Nanobody recognition of an Acinetobacter Imm48 family immunity protein

A surface that mixes nonpolar side chains with carboxylates, amides and histidines poses a double problem: a binder has to cover the hydrophobic patches while offering partners to the polar groups it takes out of water. The largely helical site considered here, on an Imm48 family immunity protein from Acinetobacter, was of this kind, and the binder was a nanobody. All structures and binding outcomes were computational estimates, and none was measured.

Target sequence: MTWQIEQNWDAGYDNIALLQSLISRKKLLLFKTTSKLFSEETVVEEHRILISKFTHQLFLSIGKPFEKTTELERQILASFSFGAIHAQCFLNQLPALEIHKLAIFSLTAEFKYTPQQAKDFVEHLIQVASDKELHPTTHAIIHRGIDGHRQFINSDYVNLSNNINGILTLICP

Starting nanobody: QLQLVESGGGLVQAGGSMRLSCAASRNIFFYTMGWHRQAPGKQRELVAKIVDTRTNYADSVKGRFTISRDNTKNTVYLQMNSLKVEDTAVYYCAAYYPPFKQWYWGQGTQVTVSS

Predicted starting complex, target first:
């Protein structure tokens, strides 16, 4: 389907609502498709909850709430969280579209970027993740976020704290 | 809103050296920083840029100009050596913020190289 190939901001959010409306043509297929859609929405919601908990743990680890962070700190935390989202999707065998959806959710809901800012930022992070020559430091932060995900799921909050604060100390003296 | 203020321009003899500075009003760590120049009657052109730890230069200035930055001072420098009359231009500090695709420009500083 074209919406699975085209990973854009509007398609991600609009597709959830529109798919539920577009499935009405066959009652039996609608029942099967509706059950699948509810299952997929339940899985997405579970991952959104985990991402929110991860983000909350990051703010606890740095010892300040979102409102007290600088733009520089938010850039670092968002890039780190993108790495964790990638790891979460990989470990749960979620398709690349889910990485995009969860990253936009994180940037809008947790980091309070506008939808346009989140779309542009996710595009930037995807490009840097696949080509470290664009920004080697951001590429390294993304990879530290992969480790941060492992630390989080193992409840290893000491090492998670050392991980993110190590980065902050190096960039934000 | 990021503000950029250039300093260090002026008159210099051919073969001489000059250092331009660009003070930024905010932390520039994730910005692409650069120097552009515009000679009379010509289009503005990129002279040098720095992205993270990497630098890039226009062919006409390679080996003579060096871009650098000090993130603790939020300042970018352009060291210009072996200056030529054709280096005469208004030099602009530029910043590009890739996450939001935004450009910011300084007001420019005049560099005049006399023979």
């Amino acid at each position: 389907m074209t919406w699975q190939i085209e990973q854009n901001w509007d398609a991600g959010y609009d597709n959830i609502a529109l798919l539920q409306s577009l499935i009405s043509r066959k009652k039996l297929l609608l029942f099967k498709t509706t059950s699948k859609l509810f299952s997929e929405e339940t899985v997405v919601e579970e991952h959104r909850i985990l991402i929110s908990k991860f983000t909350h743990q990051l703010f606890l680890s740095i010892g300040k709430p979102f409102e007290k962070t600088t733009e520089l700190e938010r850039q670092i935390l968002a890039s780190f969280s993108f790495g964790a989202i990638h790891a979460q999707c990989f470990l749960n065998q979620l398709p690349a579209l889910e990485i995009h959806k969860l990253a936009i959710f994180s940037l809008t809901a947790e980091f309070k970027y506008t939808p346009q800012q989140a779309k542009d930022f996710v595009e930037h992070l995807i490009q840097v993740a696949s080509d470290k020559e664009l920004h080697p430091t951001t590429h390294a932060i993304i990879h530290r976020g992969i480790d941060g995900h492992r630390q989080f799921i193992n409840s290893d909050y000491v090492n998670l704290s050392n991980n993110i604060n190590g980065i902050l100390t190096l960039i934000c003296p | 809103q990021l503000q950029l203020v250039e300093s260090g321009g002026g008159l210099v003899q051919a073969g001489g050296s000059m250092r331009l500075s660009c003070a930024a009003s905010r932390n520039i760590f994730f910005y692409t920083m650069g120097w552009h120049r515009q000679a009379p009657g010509k289009q503005r052109e990129l002279v040098a840029k720095i992205v993270d730890t990497r630098t890039n230069y226009a062919d006409s200035v390679k080996g003579r100009f060096t871009i650098s930055r000090d993130n603790t001072k939020n300042t970018v420098y352009l060291q210009m050596n072996s200056l030529k009359v054709e280096d005469t231009a208004v030099y602009y500090c530029a910043a590009y913020y890739p996450p939001f695709k935004q450009w910011y420009w300084g007001q420019g500083t005049q560099v005049t190289v006399s023979s």

Numbering runs sequentially along each chain and follows no antibody scheme. In the starting model, the binder's CDR1 loop placed N27, F29 and F30 around target L72, while R26 formed a salt bridge with target E71. In CDR2, D52 met target H135, P136 and T137, and R54 paired with target E133. CDR3, from Y97 to K101, reached target Q75 and the stretch from Y113 to H124. Every swap was made in the binder, and each candidate was compared with the working design, the best one up to that point.

1. F30R/Y97R/P99G was predicted to impair binding severely. Binder F30 had rested against target L72, Q75, I76 and H135, Y97 had hydrogen-bonded to target Q75, and P99 had lain against target F121 and H124. The candidate could not be placed reliably on the target. Replacing two aromatic rings with positive charges and loosening a proline-constrained loop could each have done harm, but their effects were not separable.

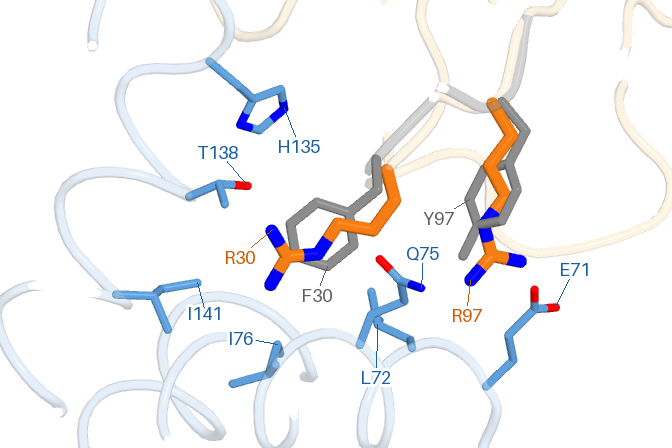
F30R and Y97R, overlaid on the earlier pose near target L72, Q75, I76 and H135, with old side chains gray, new ones orange and target residues blue. The close-ups each come from a single predicted structure, whose polar contacts are dashed; the description keeps to bonds found in a majority of the models.

2. D52N made the nanobody far less likely to bind, by the model. The aspartate had sat against target H135 and P136 and hydrogen-bonded to both the backbone and side chain of T137. Asparagine has nearly the same shape, yet no dependable binding mode emerged. This suggested a need for the carboxylate, whose charged oxygens both accept hydrogen bonds.

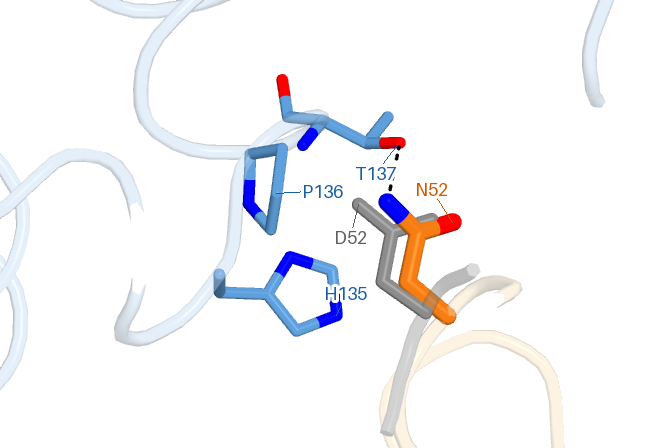
D52N beside target H135, P136 and T137.

3. N27D/D52Y/Y97L was predicted to be strongly deleterious. The swaps put a charge where binder N27 had touched target L72, and removed the groups that had hydrogen-bonded to target T137 and Q75. The resulting complex was too uncertain to interpret. Losing D52 may have been enough, although the other swaps could have contributed.

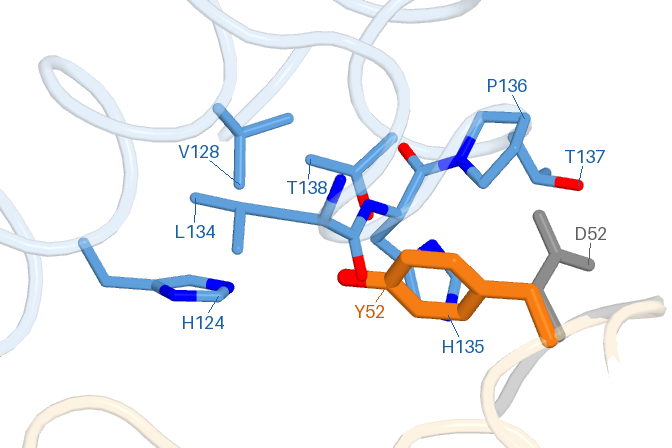
D52Y, overlaid on the earlier pose, with target L134, H135, P136 and T137.

4. With D52T, predicted binding was greatly impaired. Threonine offered a neutral hydroxyl on a branched side chain in place of the carboxylate that had engaged target T137, and the model settled on no clear arrangement. A general ability to form hydrogen bonds was apparently insufficient here.

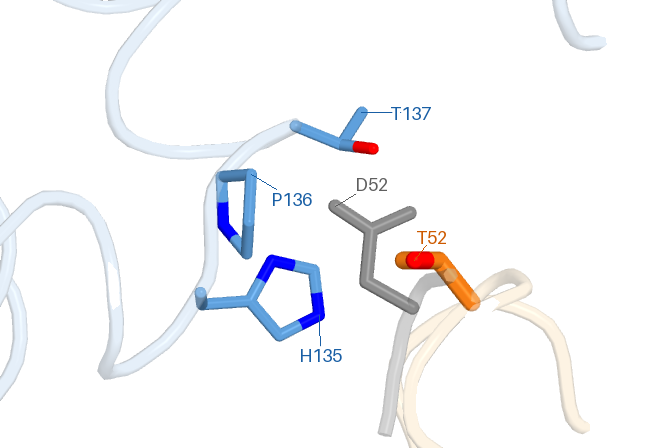
D52T next to target H135, P136 and T137.

5. D52S left the nanobody much less likely to bind, by the model, and its position on the target was unresolved. Serine is small and unbranched, so crowding was an unlikely common cause of the results at this position. Asparagine, threonine and serine all lack the negative charge, which probably strengthened the hydrogen bonds to target T137.

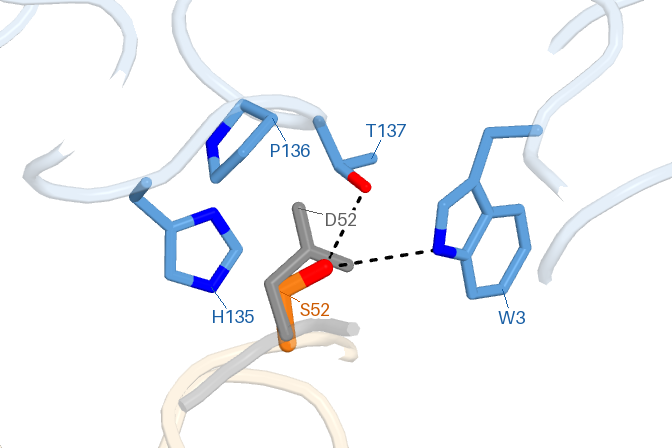
D52S with target W3, H135, P136 and T137.

6. R26L was predicted to be neutral, and it was not kept. Leucine gave up the salt bridge to target E71 and found no lasting partner, while binder R54 gained packing against target E133. Either the arginine's ion pair was worth little, as is common when water competes for the charges, or the new packing offset its loss.

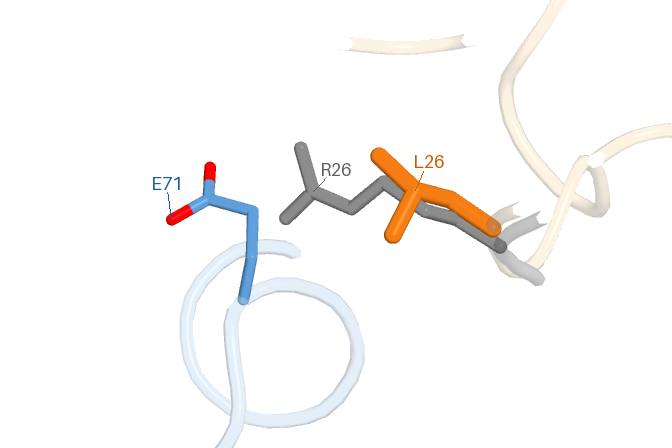
R26L and target E71.

7. Y97A was predicted to impair binding greatly. The tyrosine had both leaned on target Q75 and hydrogen-bonded to it, and a methyl group could replace neither the ring nor its hydroxyl. The candidate had no trustworthy docked structure. As a single swap, it implied that this side chain helped to hold CDR3 on the target.

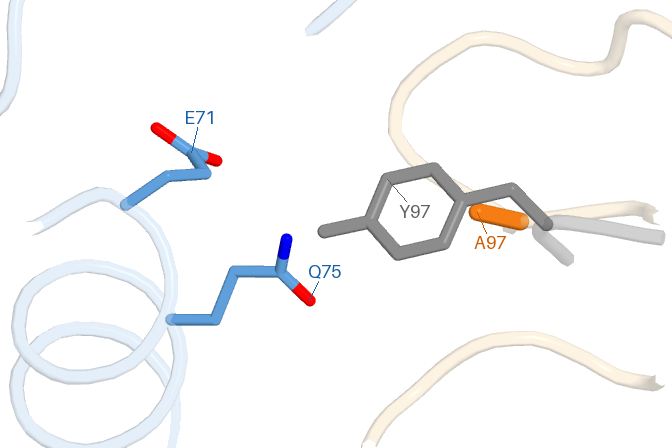
Y97A near target E71 and Q75.

8. F100Y was, by the model, far less likely to bind. The phenylalanine had nestled against target Y113, Q117 and F121, and with tyrosine the binding geometry became uncertain. The only chemical addition was a hydroxyl at the tip of the ring, which may have lacked room or a hydrogen-bond partner.

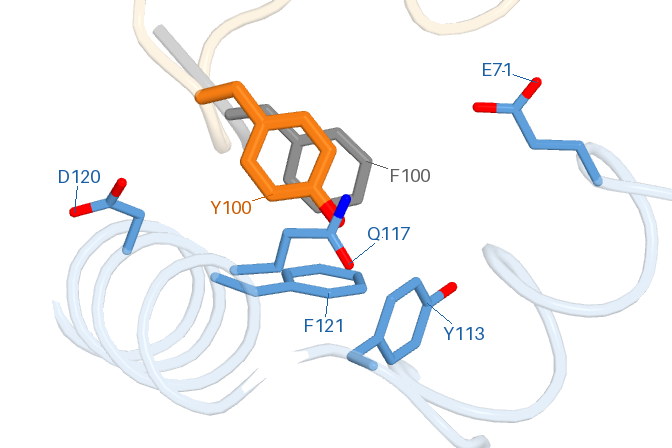
F100Y, overlaid on the earlier pose, among target Y113, Q117, D120 and F121.

9. P99L was predicted to be highly deleterious. Proline had fitted against target F121 and H124, with a main-chain hydrogen bond to F121. Leucine preserved the nonpolar character, but no convincing complex formed. The likely explanation was that proline's compact ring, or the bend it imposed on CDR3, mattered more than hydrophobicity.

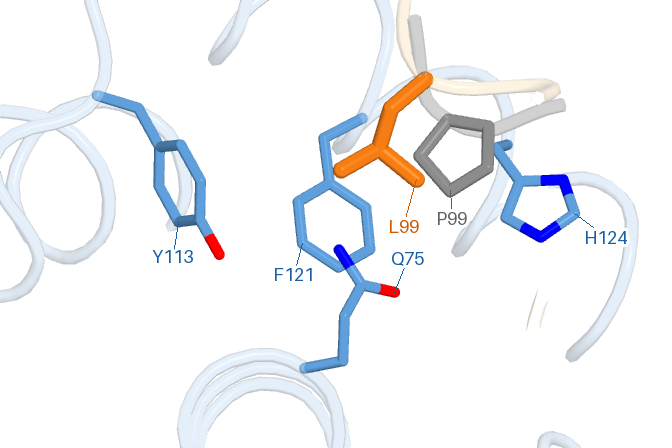
P99L, overlaid on the earlier pose, near target Q75, F121 and H124.

10. T55I was predicted to improve binding, and this candidate became the working design. Neither threonine nor isoleucine made a persistent contact with the target, so the contacts did not explain the gain. An indirect effect on the shape of CDR2, which also carried D52, was possible.

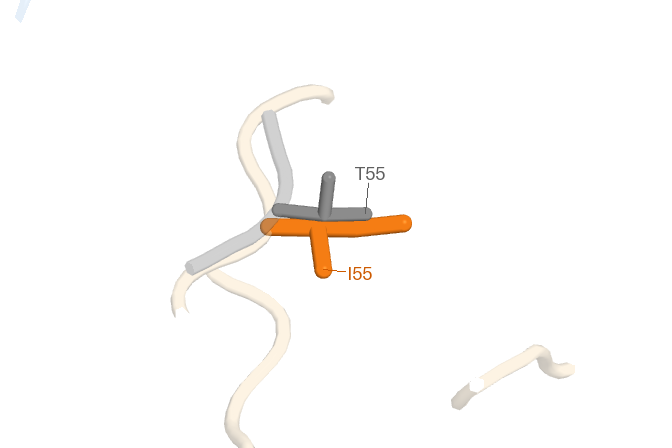
T55I, with no target residue close enough to be drawn.

11. P99M, made on the design carrying I55, sharply impaired predicted binding. Where proline had met target F121 and H124, no reliable contacts could be assigned. Methionine is flexible and adapts to many nonpolar surfaces, so its failure alongside leucine supported the inference that this position needed a short, rigid residue.

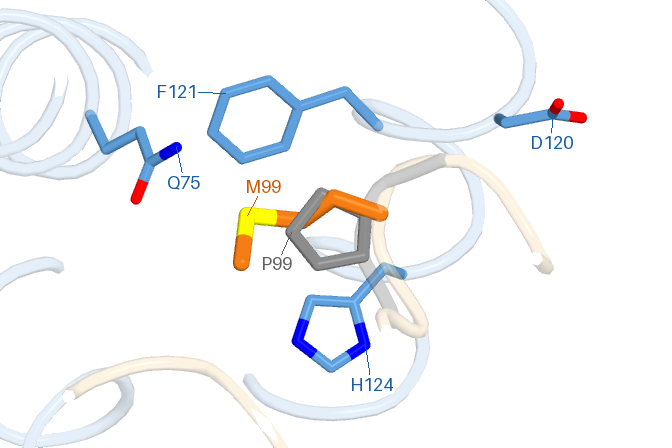
P99M with target Q75, D120, F121 and H124.

12. R26K made binding more likely, by the model, and it joined T55I in the working design. By this stage the arginine no longer held a steady contact with the target, and lysine restored the salt bridge to E71. Its shorter chain and compact charged group may have suited the spacing better. That reading also fitted the neutral R26L result, if arginine had been only a marginal partner.

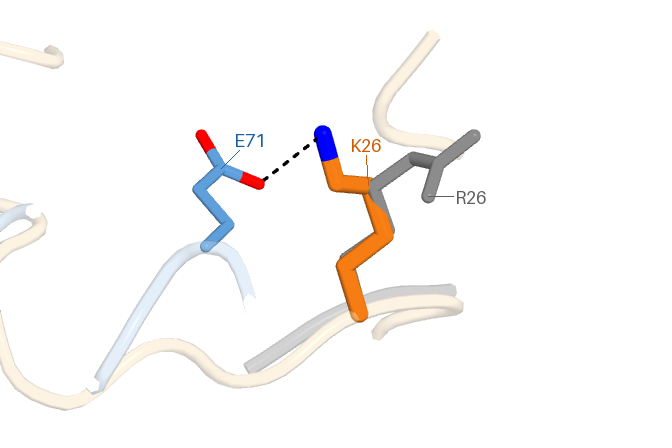
R26K beside target E71.

13. F100N left predicted binding essentially unchanged and was not carried forward. The ring's contacts with target Y113, Q117 and F121 disappeared, and asparagine only grazed D120. Binder F29 gained packing and a backbone hydrogen bond with target H135, F30 moved from target I76 and I141 to F121, and P99 lost its main-chain hydrogen bond. These adjustments seemed to balance. Unlike tyrosine, a small polar residue may have been able to vacate the ring's position and let the other loop residues resettle.

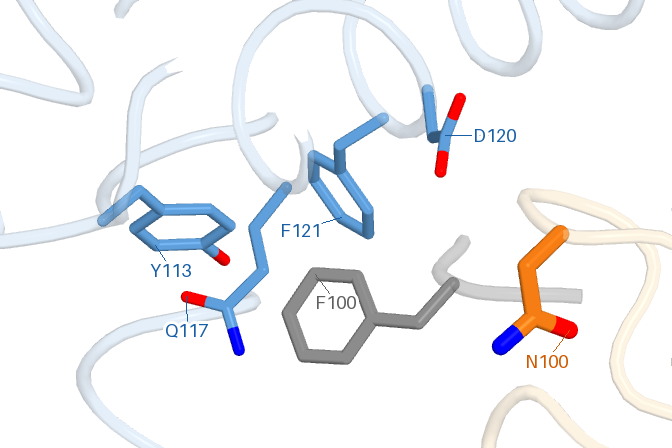
F100N among target Y113, Q117, D120 and F121.

14. F29L/V51F/Y97W was predicted to be severely deleterious. Binder F29 had spanned target L72, T137 and I171, V51 had just brushed target L134, and Y97 had hydrogen-bonded to target Q75. The candidate's placement was doubtful. Reduced nonpolar coverage at position 29, extra bulk beside D52 and loss of the tyrosine hydroxyl were all plausible causes, and none was isolated.

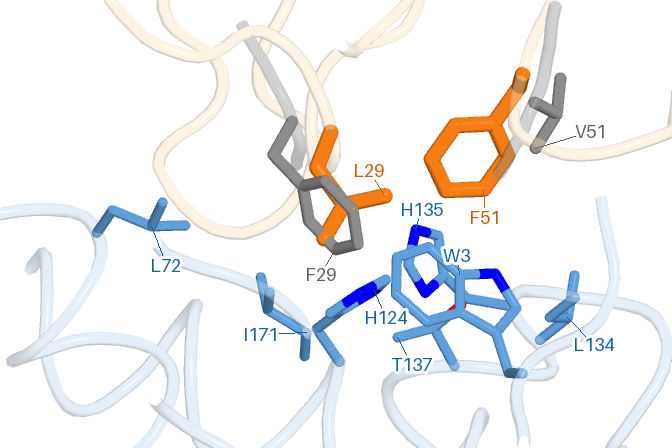
F29L and V51F with target L72, L134, H135, T137 and I171.

15. Y31A gave a candidate much less likely to bind, by the model. The tyrosine had made only glancing contact with target E71, and alanine made none that lasted. However, binder K26 lost its salt bridge to E71, F30 exchanged target I76 and I141 for T138, and F29 gained contacts with target H135. Similar shifts of F29 and F30 had been tolerated in candidate 13, so Y31 may have mattered by supporting CDR1 and positioning K26.

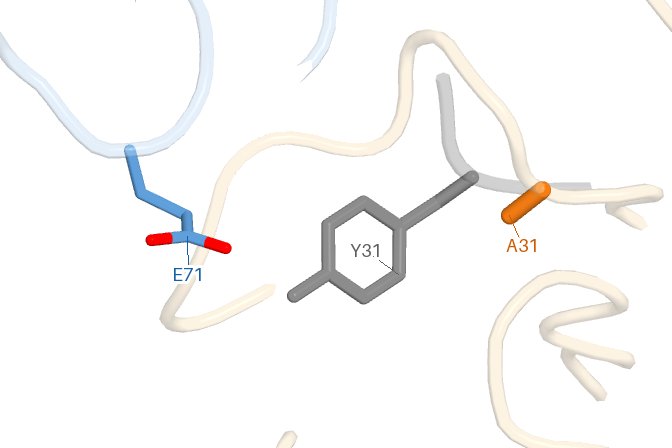
Y31A and target E71.

16. R54T/P98L/F100N was predicted to be beneficial, and all three swaps entered the working design. Binder T54 gave up the salt bridge to target E133, L98 packed against target H124 where proline had scarcely reached it, and N100 lay against target D120 in place of the ring's former partners. Binder F29 added target I76 and H135, including a backbone hydrogen bond to the histidine, as F30 withdrew from target L72, I76 and I141. Since F100N alone had been neutral, leucine's larger nonpolar surface was an attractive explanation, but its effect could not be separated from R54T or from the combination.

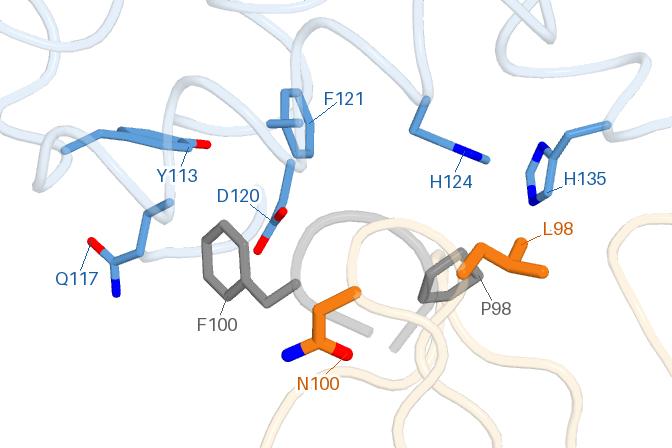
F100N and P98L with target Y113, Q117, D120, F121 and H124.

17. F30M/D52G/N100I was predicted to impair binding drastically. In the working design, F30 had contacted target Q75, F121 and H124, D52 had kept its hydrogen bonds to target T137, and N100 had adjoined target D120. The candidate adopted no well-defined position. Removal of the carboxylate fitted the earlier losses at position 52, though the missing ring and a hydrocarbon next to the target's aspartate might also have been costly.

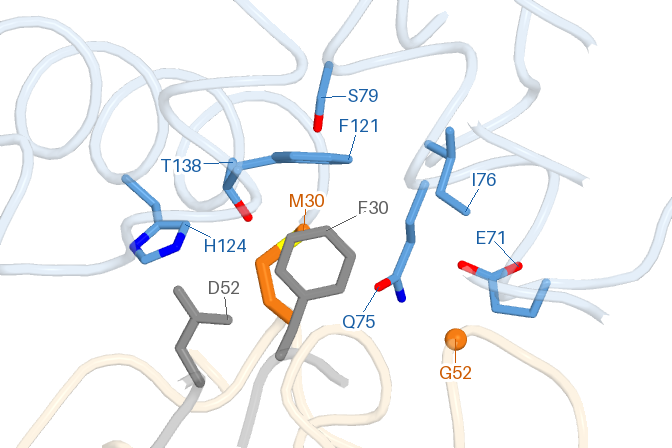
F30M and D52G with target Q75, I76, F121, H124 and T138.

18. N27F made the nanobody far less likely to bind, by the model. Asparagine had rested on target L72, a leucine that could in principle welcome an aromatic partner, yet no credible binding mode was found. The ring may have been too large, or asparagine may have supported a turn in CDR1, as it often does in loops.

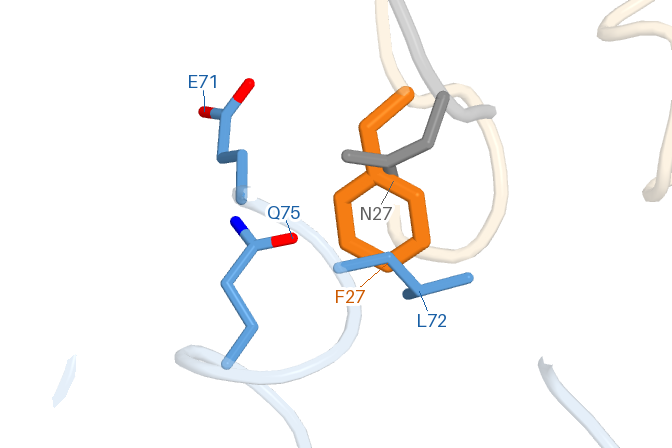
N27F, overlaid on the earlier pose, near target E71, L72 and Q75.

The best design overall was candidate 16, which carried R26K/R54T/T55I/P98L/F100N relative to the start. By the model it was far more likely to bind than the starting nanobody, and its interface was predicted with confidence.

Final nanobody: QLQLVESGGGLVQAGGSMRLSCAASKNIFFYTMGWHRQAPGKQRELVAKIVDTTINYADSVKGRFTISRDNTKNTVYLQMNSLKVEDTAVYYCAAYYLPNKQWYWGQGTQVTVSS

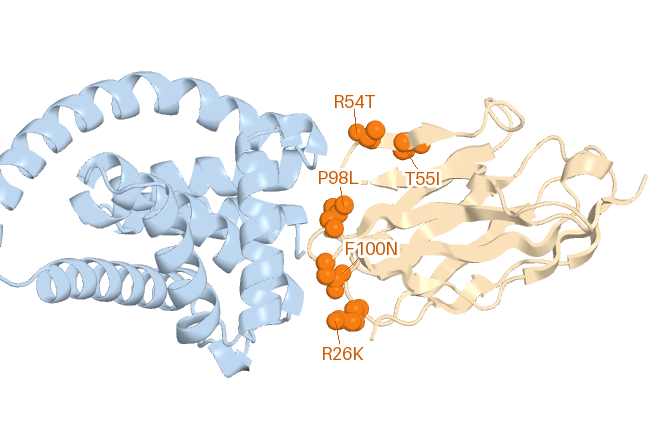
The final complex, with the target pale blue, the binder pale orange and side chains that differ from the start as orange spheres.

The predictions favored a binder anchored by an aspartate at position 52 for target T137, a tyrosine at 97 for target Q75, and a proline at 99 against target F121 and H124. In CDR1 they favored asparagine at 27 and tyrosine at 31, despite their modest contacts. Phenylalanines at 29 and 30 covered the target around L72, I76 and I171 and around Q75, F121 and H124, respectively, although neither was tested alone. Around these, the preferred binder had lysine at 26 for target E71 and isoleucine at 55, away from direct contact. Leucine at 98 on target H124, asparagine at 100 beside target D120 and threonine at 54 were favored as a set, and the salt bridge to target E133 was dispensable in that setting. The changes to avoid, by the same predictions, were neutral replacements for binder D52, longer nonpolar chains at 99, truncation of Y31 or Y97, phenylalanine at 27 and tyrosine at 100.